The binder covers a largely helical surface of an RNA polymerase sigma-70 factor of the sigma-E family from Nocardioides. Aliphatic and aromatic side chains make up much of this surface, with charged residues among them.

Target sequence: MDENGHDDFTAYASGRWASLVRAAVLLGCSHADAEDAAQAALVKTWAHWGRVRQPAEPDAYVYRIMVNDLSTSRRRRWWGEKPTAVLPDRTQRDRTGDVDLRRAVVAALGQLPVEQQQVLVLRFVADLSERATAEVLGVALGTVKSRTSRGIAALDPADFAAYVEDDL

Starting design: MKEETKKEWRKIVRKLIKKFRRKSSGGSGETPEIIKRIEKRADSAKDYTDYVAIVLYVFSLLS

Structure prediction before any mutation:
Amino acid sequence: MDENGHDDFTAYASGRWASLVRAAVLLGCSHADAEDAAQAALVKTWAHWGRVRQPAEPDAYVYRIMVNDLSTSRRRRWWGEKPTAVLPDRTQRDRTGDVDLRRAVVAALGQLPVEQQQVLVLRFVADLSERATAEVLGVALGTVKSRTSRGIAALDPADFAAYVEDDL
Amino acid sequence: MKEETKKEWRKIVRKLIKKFRRKSSGGSGETPEIIKRIEKRADSAKDYTDYVAIVLYVFSLLS
């Protein structure tokens, strides 16, 4: 009978769905797996909605669940092994438009150590503060700062510039 | 952090804004909300990290 709590959660979940799915994709999920991960995180959040809704940061709670679930799945896939499919330097069709732009981000982030990938996605795709990101990952604030700095430094602007080339 | 690299990221941001603005300027008025958010972030940008963050955000929205 808590209809107000149900409506509040429905509004929250609707407002966060796209952001959660996008973050999961950039953390290495297929789109279908990203939707499953986002849904699972929201279901777990619903179970605790009364507590999480109070002056806590529900975004940190939801992303914590999702990131932890994704990390567990990655460990079962031998995350320490060398990549089995590395794209050569030549790109077959870098003129295919906006699909290639998304693939460029996924590829660039996927080459980073997973800890750097996580902080970049949480900070700049999920738009979480450094403090909320530290809470999600269970690390010190300084660790978030150093992983962010290293992750950003590892990104090569040339990998992105090719996808925004103008025909001026 | 190298100034040259900062300039390259800034160039990418400018090209992204121009690309999306060009796509939306054919209509009579409604700037898509995504462009408003990109421009707000670009106006606040002060350093290299800000430009990289904008690129990651914008590229992630292209789905």
């Amino acid at each position: 009978m808590d209809e107000n709590g149900h409506d509040d959660f429905t509004a929250y979940a609707s407002g966060r769905w796209a952001s959660l799915v996008r973050a999961a994709v950039l953390l290495g999920c297929s789109h279908a797996d990203a939707e499953d991960a986002a849904q699972a995180a929201l279901v777990k959040t619903w179970a605790h909605w009364g507590r999480v809704r109070q002056p806590a940061e529900p975004d940190a709670y939801v992303y914590r669940i999702m990131v932890n679930d994704l990390s567990t799945s990655r460990r079962r896939r031998w995350w320490g092994e060398k990549p089995t499919a590395v794209l050569p330097d030549r790109t077959q069709r870098d003129r295919t438009g906006d699909v290639d732009l998304r693939r460029a981000v996924v590829a660039a982030l996927g080459q980073l150590p997973v800890e750097q990938q996580q902080v970049l996605v949480l900070r700049f795709v999920a738009d979480l503060s450094e403090r909320a990101t530290a809470e999600v990952l269970g690390v010190a604030l300084g660790t978030v700062k150093s992983r962010t700095s290293r992750g950003i430094a590892a990104l090569d602007p040339a990998d992105f510039a090719a996808y925004v080339e103008d025909d001026l | 952090m190298k100034e040259e690299t900062k300039k390259e990221w800034r160039k990418i941001v400018r090209k992204l804004i121009k690309k999306f603005r060009r796509k939306s300027s054919g209509g009579s008025g409604e700037t898509p909300e995504i462009i408003k958010r990109i421009e707000k972030r670009a106006d606040s940008a002060k350093d290299y990290t800000d430009y990289v963050a904008i690129v990651l955000y914008v590229f992630s929205l292209l789905s």

The starting design, a 63-residue minibinder, meets the target mainly through its first and third helices. All structures and binding effects described here come from computation, not experiment. Each variant is compared with the reference, the best design so far.

Isoleucine in place of Lys15, in the first helix, is predicted to be neutral. Either side chain rests against the target's Val164, suggesting that the hydrocarbon stem of lysine already does what isoleucine can. Lys15 stays.

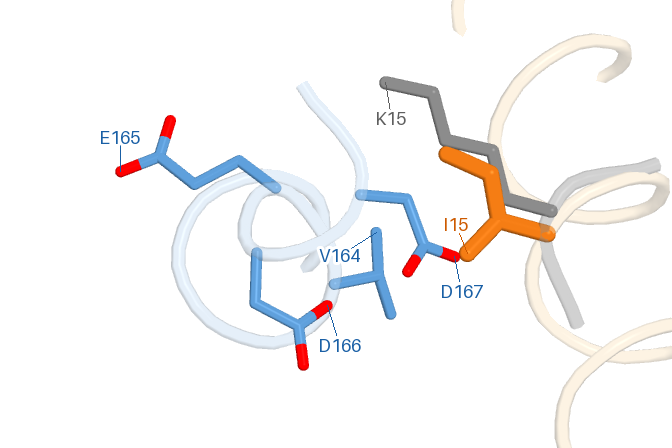
Isoleucine in place of Lys15 near target Val164 and Glu165, with the old side chain gray, the new one orange and target residues blue. Each close-up shows one of several predicted models, with close polar atoms joined by dashes; the text follows the consensus of the predictions, so the two can differ.

Isoleucine in place of Trp9, together with leucine in place of Tyr57, is computed to be strongly unfavorable. The variant has no reliable bound position. In the reference, Trp9 spreads over the target's Leu155, Asp156, Pro157 and Phe160, while Tyr57, in the third helix, only grazes Phe124 and Val125. Losing the broad indole ring is a plausible cause, but the two mutations cannot be separated.

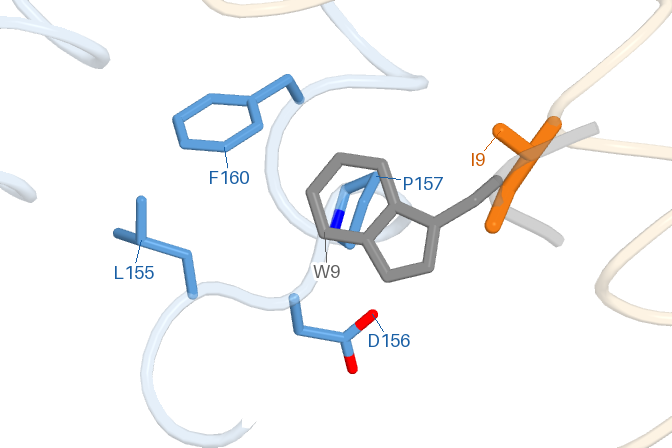
Isoleucine in place of Trp9, with target Leu155, Asp156, Pro157 and Phe160.

Lysine in place of Leu56 is predicted to be highly deleterious, and again the binder finds no dependable placement. The leucine lies against the target's Leu120, Phe124, Leu155 and Phe160. A charge among these nonpolar groups would probably give up water without gaining a partner.

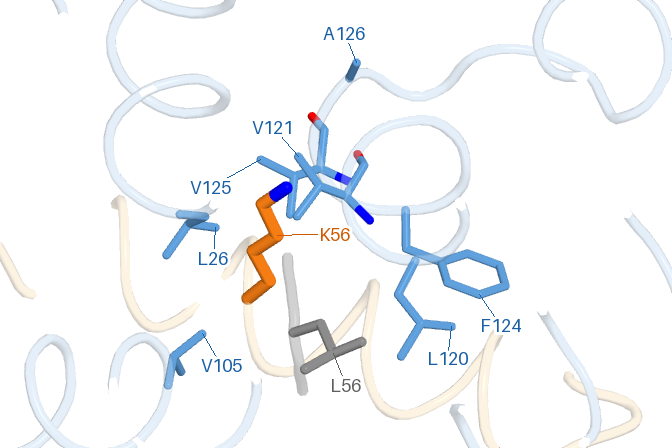
Lysine in place of Leu56, laid onto the reference's pose, near target Leu120, Phe124 and Val125.

With tyrosine in place of Val55, the computed effect is strongly favorable. Valine simply touches the target's Phe160, whereas tyrosine keeps that contact and forms a hydrogen bond to the same residue's backbone. The binder's Leu16 and Lys19 now reach target Tyr163, and its Leu56 reaches Leu109, although its Thr5 and Trp9 lose some contacts. A longer side chain with a polar tip appears to seat the binder better. This variant becomes the reference.

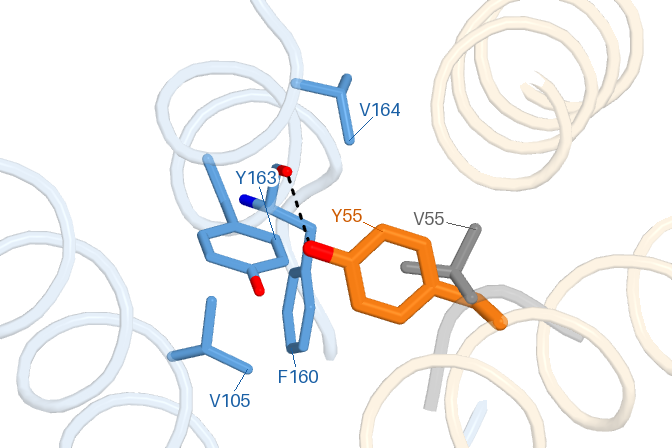
Tyrosine in place of Val55, with target Val105, Phe160, Tyr163 and Val164.

Alanine in place of Val58 is predicted to be markedly deleterious. Neither residue touches the target consistently, so the contacts offer no explanation. The valine may support the binder's own fold, and it is retained.

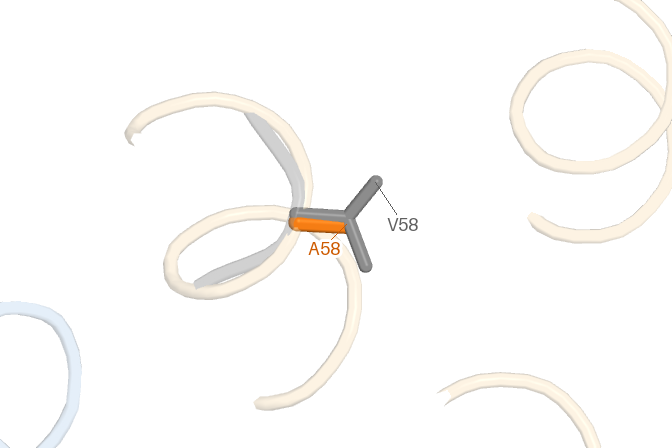
Alanine in place of Val58, with no target residue near enough to draw.

The next variant has valine in place of Glu8 and histidine in place of Lys19, a pair computed to be very unfavorable. Position 8 touches the target's Pro157 either way. Lys19 forms a salt bridge with target Asp98, lies against Tyr163 and donates a hydrogen bond to its backbone; histidine manages only a hydrogen bond to Asp98. The binder's Leu16 also leaves Tyr163. Despite gains elsewhere, these losses point toward position 19, without excluding position 8.

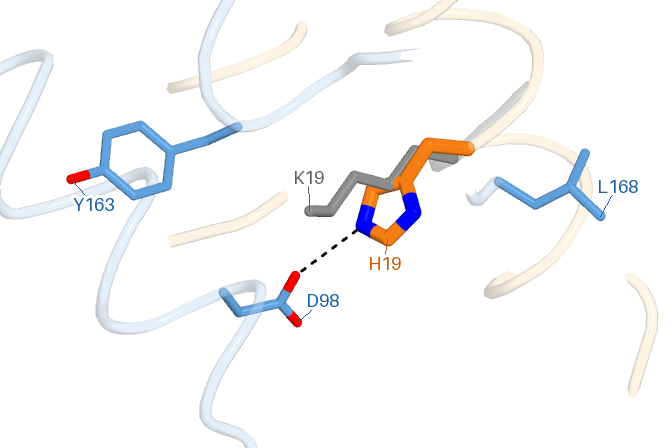
Histidine in place of Lys19, with target Asp98, Tyr163 and Leu168.

Phenylalanine in place of Ile12 and histidine in place of Tyr57 are together predicted to be severely deleterious. In the reference, Ile12 contacts the target's Pro157 and Ala161, and Tyr57 scarcely meets the target. The variant's bound position is too uncertain to show which mutation does the harm.

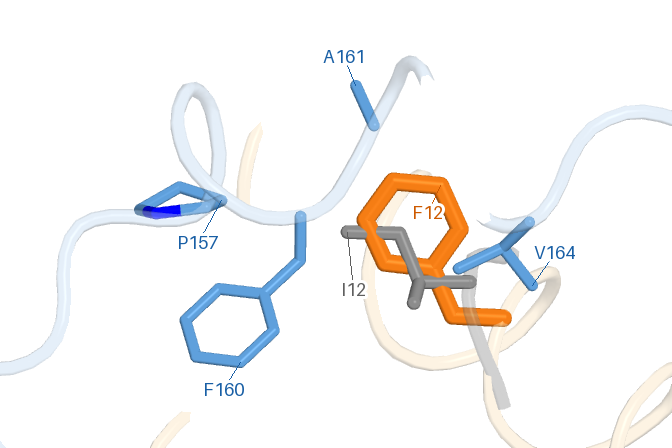
Phenylalanine in place of Ile12, with target Pro157, Phe160, Ala161 and Val164.

Glycine in place of Ala53 is predicted to be neutral. Removing the methyl group nearly abolishes a contact with the target's Phe124, which therefore seems to contribute little. The reference keeps its alanine.

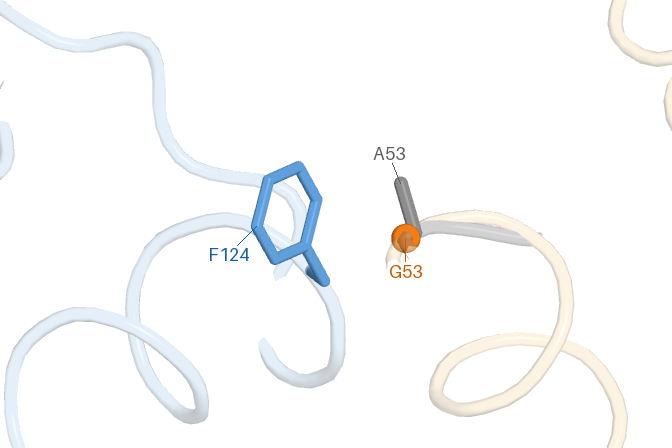
Glycine in place of Ala53, beside target Phe124.

Combining phenylalanine in place of Ile12 with arginine in place of Lys19 is computed to be strongly unfavorable. The ring adds the target's Phe160 and Val164 to the contacts isoleucine made. Arginine preserves the salt bridge to target Asp98 but loses its hold on Tyr163. The binder's Leu16 comes away from Tyr163 and Val164, and its Tyr55 loses the backbone hydrogen bond. These losses may outweigh the added packing.

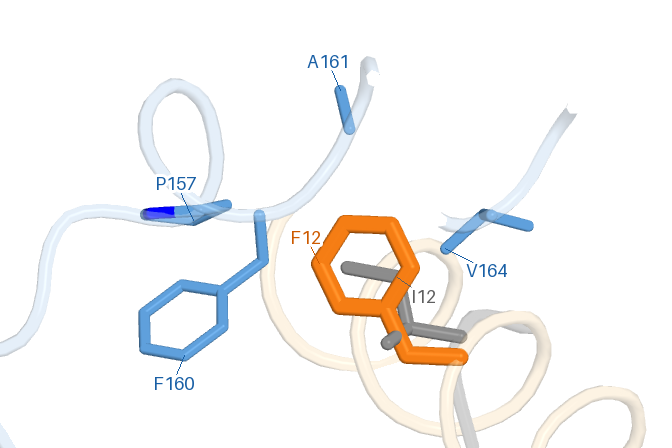
Phenylalanine in place of Ile12, near target Pro157, Phe160, Ala161 and Val164.

When phenylalanine in place of Ile12 is paired with leucine in place of Tyr48, the result is predicted to be beneficial. Phe12 again covers the target's Pro157, Phe160, Ala161 and Val164, while Leu48, in the third helix, touches Ile152 as tyrosine did. The binder's Trp9 shifts from Pro157 to Leu155, and its Thr49 gains Phe124. Fuller nonpolar coverage could explain the gain, though neither mutation is tested alone. Phe12 can evidently be accommodated, which casts suspicion on its earlier partners. Both mutations enter the reference.

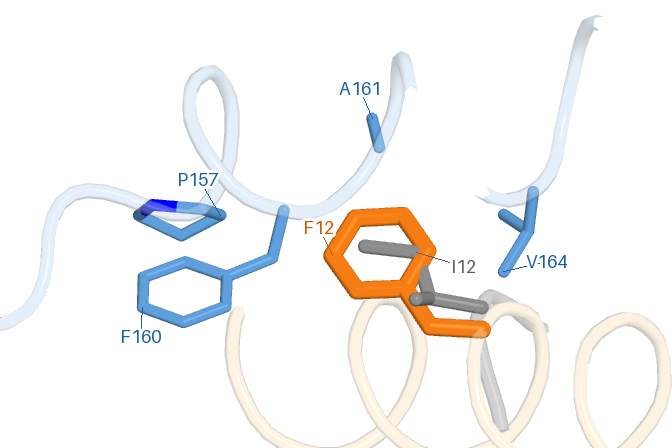
Phenylalanine in place of Ile12, shown with target Pro157, Phe160, Ala161 and Val164.

Arginine in place of Lys19, now with histidine in place of Tyr57, is predicted to be highly deleterious. Arginine pairs with the target's Asp98 but gives up lysine's contacts with Tyr163 and Asp167, and the binder's Leu16 again parts from Tyr163 and Val164. His57 only brushes target Phe124, so any cost of that mutation is hard to see at the interface.

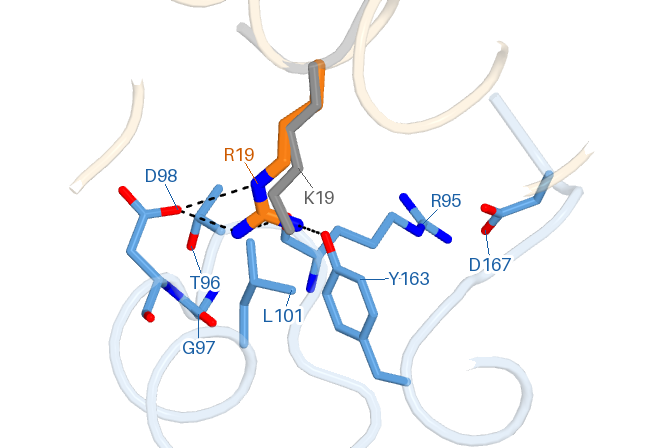
Arginine in place of Lys19, with target Asp98, Leu101, Tyr163 and Asp167.

Arginine in place of Lys19 with leucine in place of Ile38 is also computed to be very unfavorable. Position 38, in the second helix, has no lasting target contact with either residue. Arginine keeps the salt bridge, and adds a hydrogen bond to the backbone of target Gly97 and contact with Leu101. Yet both it and the binder's Leu16 lose Tyr163. This recurring pattern suggests that positive charge is not enough, and that the slender lysine fits where a broad guanidinium group does not.

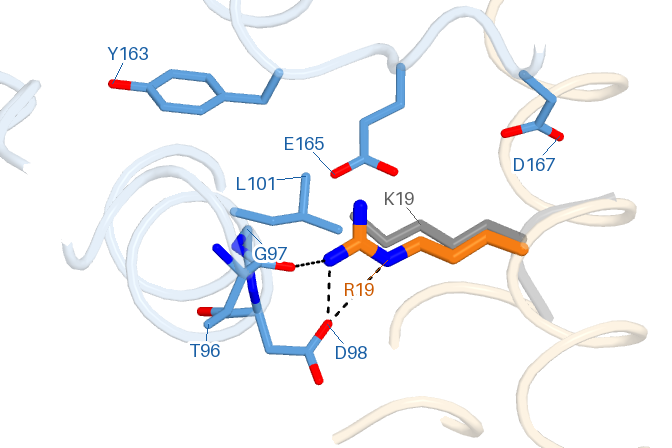
Arginine in place of Lys19, with target Gly97, Asp98, Leu101 and Tyr163.

Lysine in place of Glu8 and alanine in place of Lys36 have a neutral predicted effect. Position 8 just skims the target's Pro157 with either charge, and position 36, in the second helix, makes no persistent target contact. Neither mutation is kept.

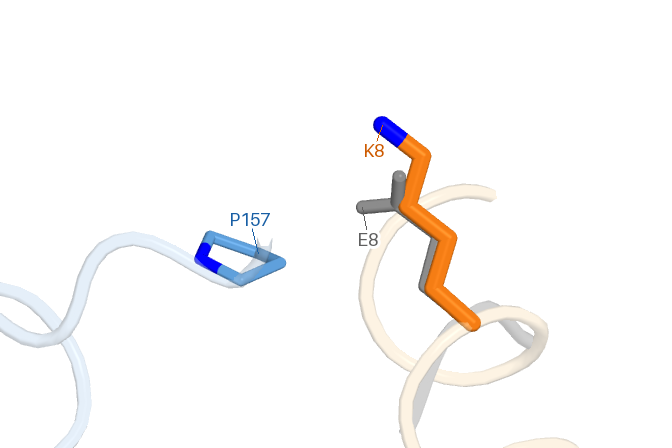
Lysine in place of Glu8, beside target Pro157.

Phenylalanine in place of Tyr55, with histidine in place of Tyr57, is computed to be unfavorable. Phe55 touches the target's Leu101, Val105 and Phe160, but without a hydroxyl it cannot form the backbone hydrogen bond. The binder's Leu56 loses Leu109 and its Phe59 loses Val106 and Tyr163, while His57 remains marginal to the interface. This fits a useful role for the hydroxyl, although the mutation at 57 may share the blame.

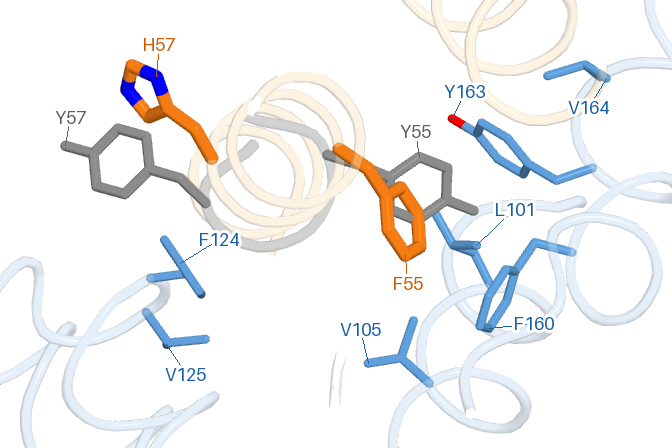
Phenylalanine in place of Tyr55 and histidine in place of Tyr57, with target Leu101, Val105, Phe124 and Phe160.

Tyrosine in place of Phe59, near the end of the third helix, is predicted to be strongly deleterious. The phenylalanine nestles among the target's Leu26, Arg102, Val105, Val106 and Tyr163. Tyrosine gains Leu101 but loses Val106 and Tyr163, and the binder's Leu16 and Lys19 also lose interactions with Tyr163. The added hydroxyl finds no hydrogen bond on the target and probably crowds a mostly nonpolar pocket.

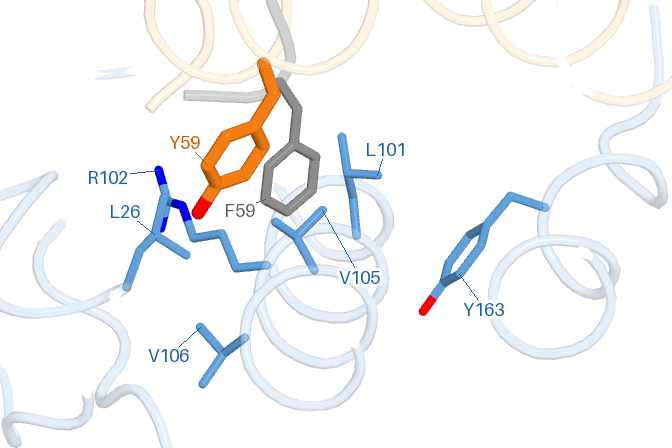
Tyrosine in place of Phe59, among target Leu26, Arg102, Val105, Val106 and Tyr163.

Isoleucine in place of Leu16 is predicted to be neutral. Both isomers lie against the target's Tyr163 and Val164, so the exact branching seems unimportant. Leu16 remains.

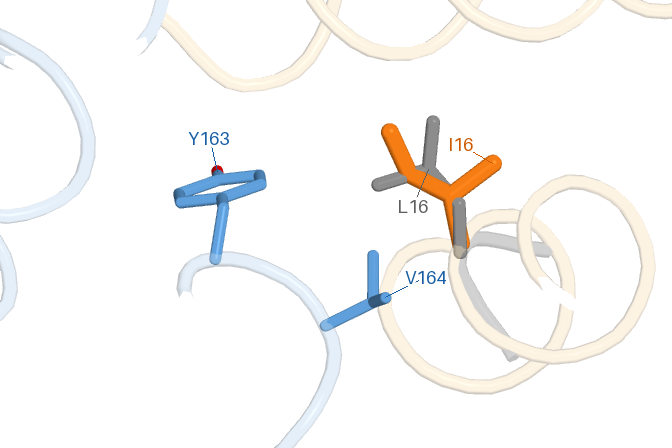
Isoleucine in place of Leu16, with target Tyr163 and Val164.

Tryptophan in place of Leu61 is likewise computed to make little difference. It rests on the target's Arg22, as leucine does. A salt bridge appears between binder Arg41 and target Asp127, but without evident benefit, and the reference stands.

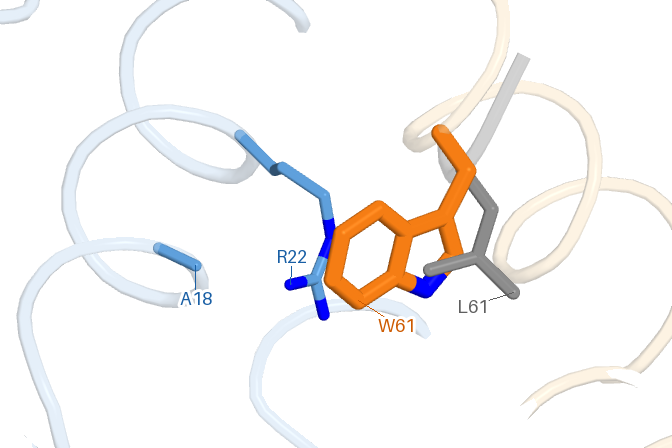
Tryptophan in place of Leu61, with target Ala18 and Arg22.

The best design overall carries phenylalanine in place of Ile12, leucine in place of Tyr48 and tyrosine in place of Val55. It is predicted to be far better than the starting design, and its interface is modelled with confidence.

Final design: MKEETKKEWRKFVRKLIKKFRRKSSGGSGETPEIIKRIEKRADSAKDLTDYVAIYLYVFSLLS

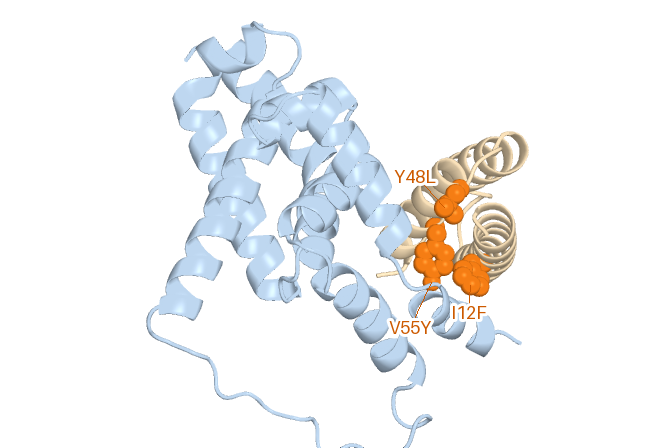
The final complex, with the target pale blue, the binder pale orange and side chains that differ from the start as orange spheres.

Against this target, the predictions favor close nonpolar packing secured by well-placed polar groups. On the binder's third helix, they favor tyrosine at 55 to reach the backbone of target Phe160, leucine at 56 against Leu109 and Phe124, and phenylalanine at 59 in the pocket by Val105 and Val106. On the first helix, they favor leucine or isoleucine at 16 against Tyr163 and Val164, and lysine at 19 to link Asp98 with Tyr163. Trp9, Phe12 and Leu48 also suit the surface, though the evidence for them, as for Lys19, comes from paired mutations.

Binder positions 8, 15, 36, 53 and 61 tolerate some change. The predictions argue against a charge at 56, a hydroxyl at 59, and arginine or histidine at 19. They also discourage shrinking Val58 and, less certainly, replacing Tyr57, even though these residues have little or no contact with the target.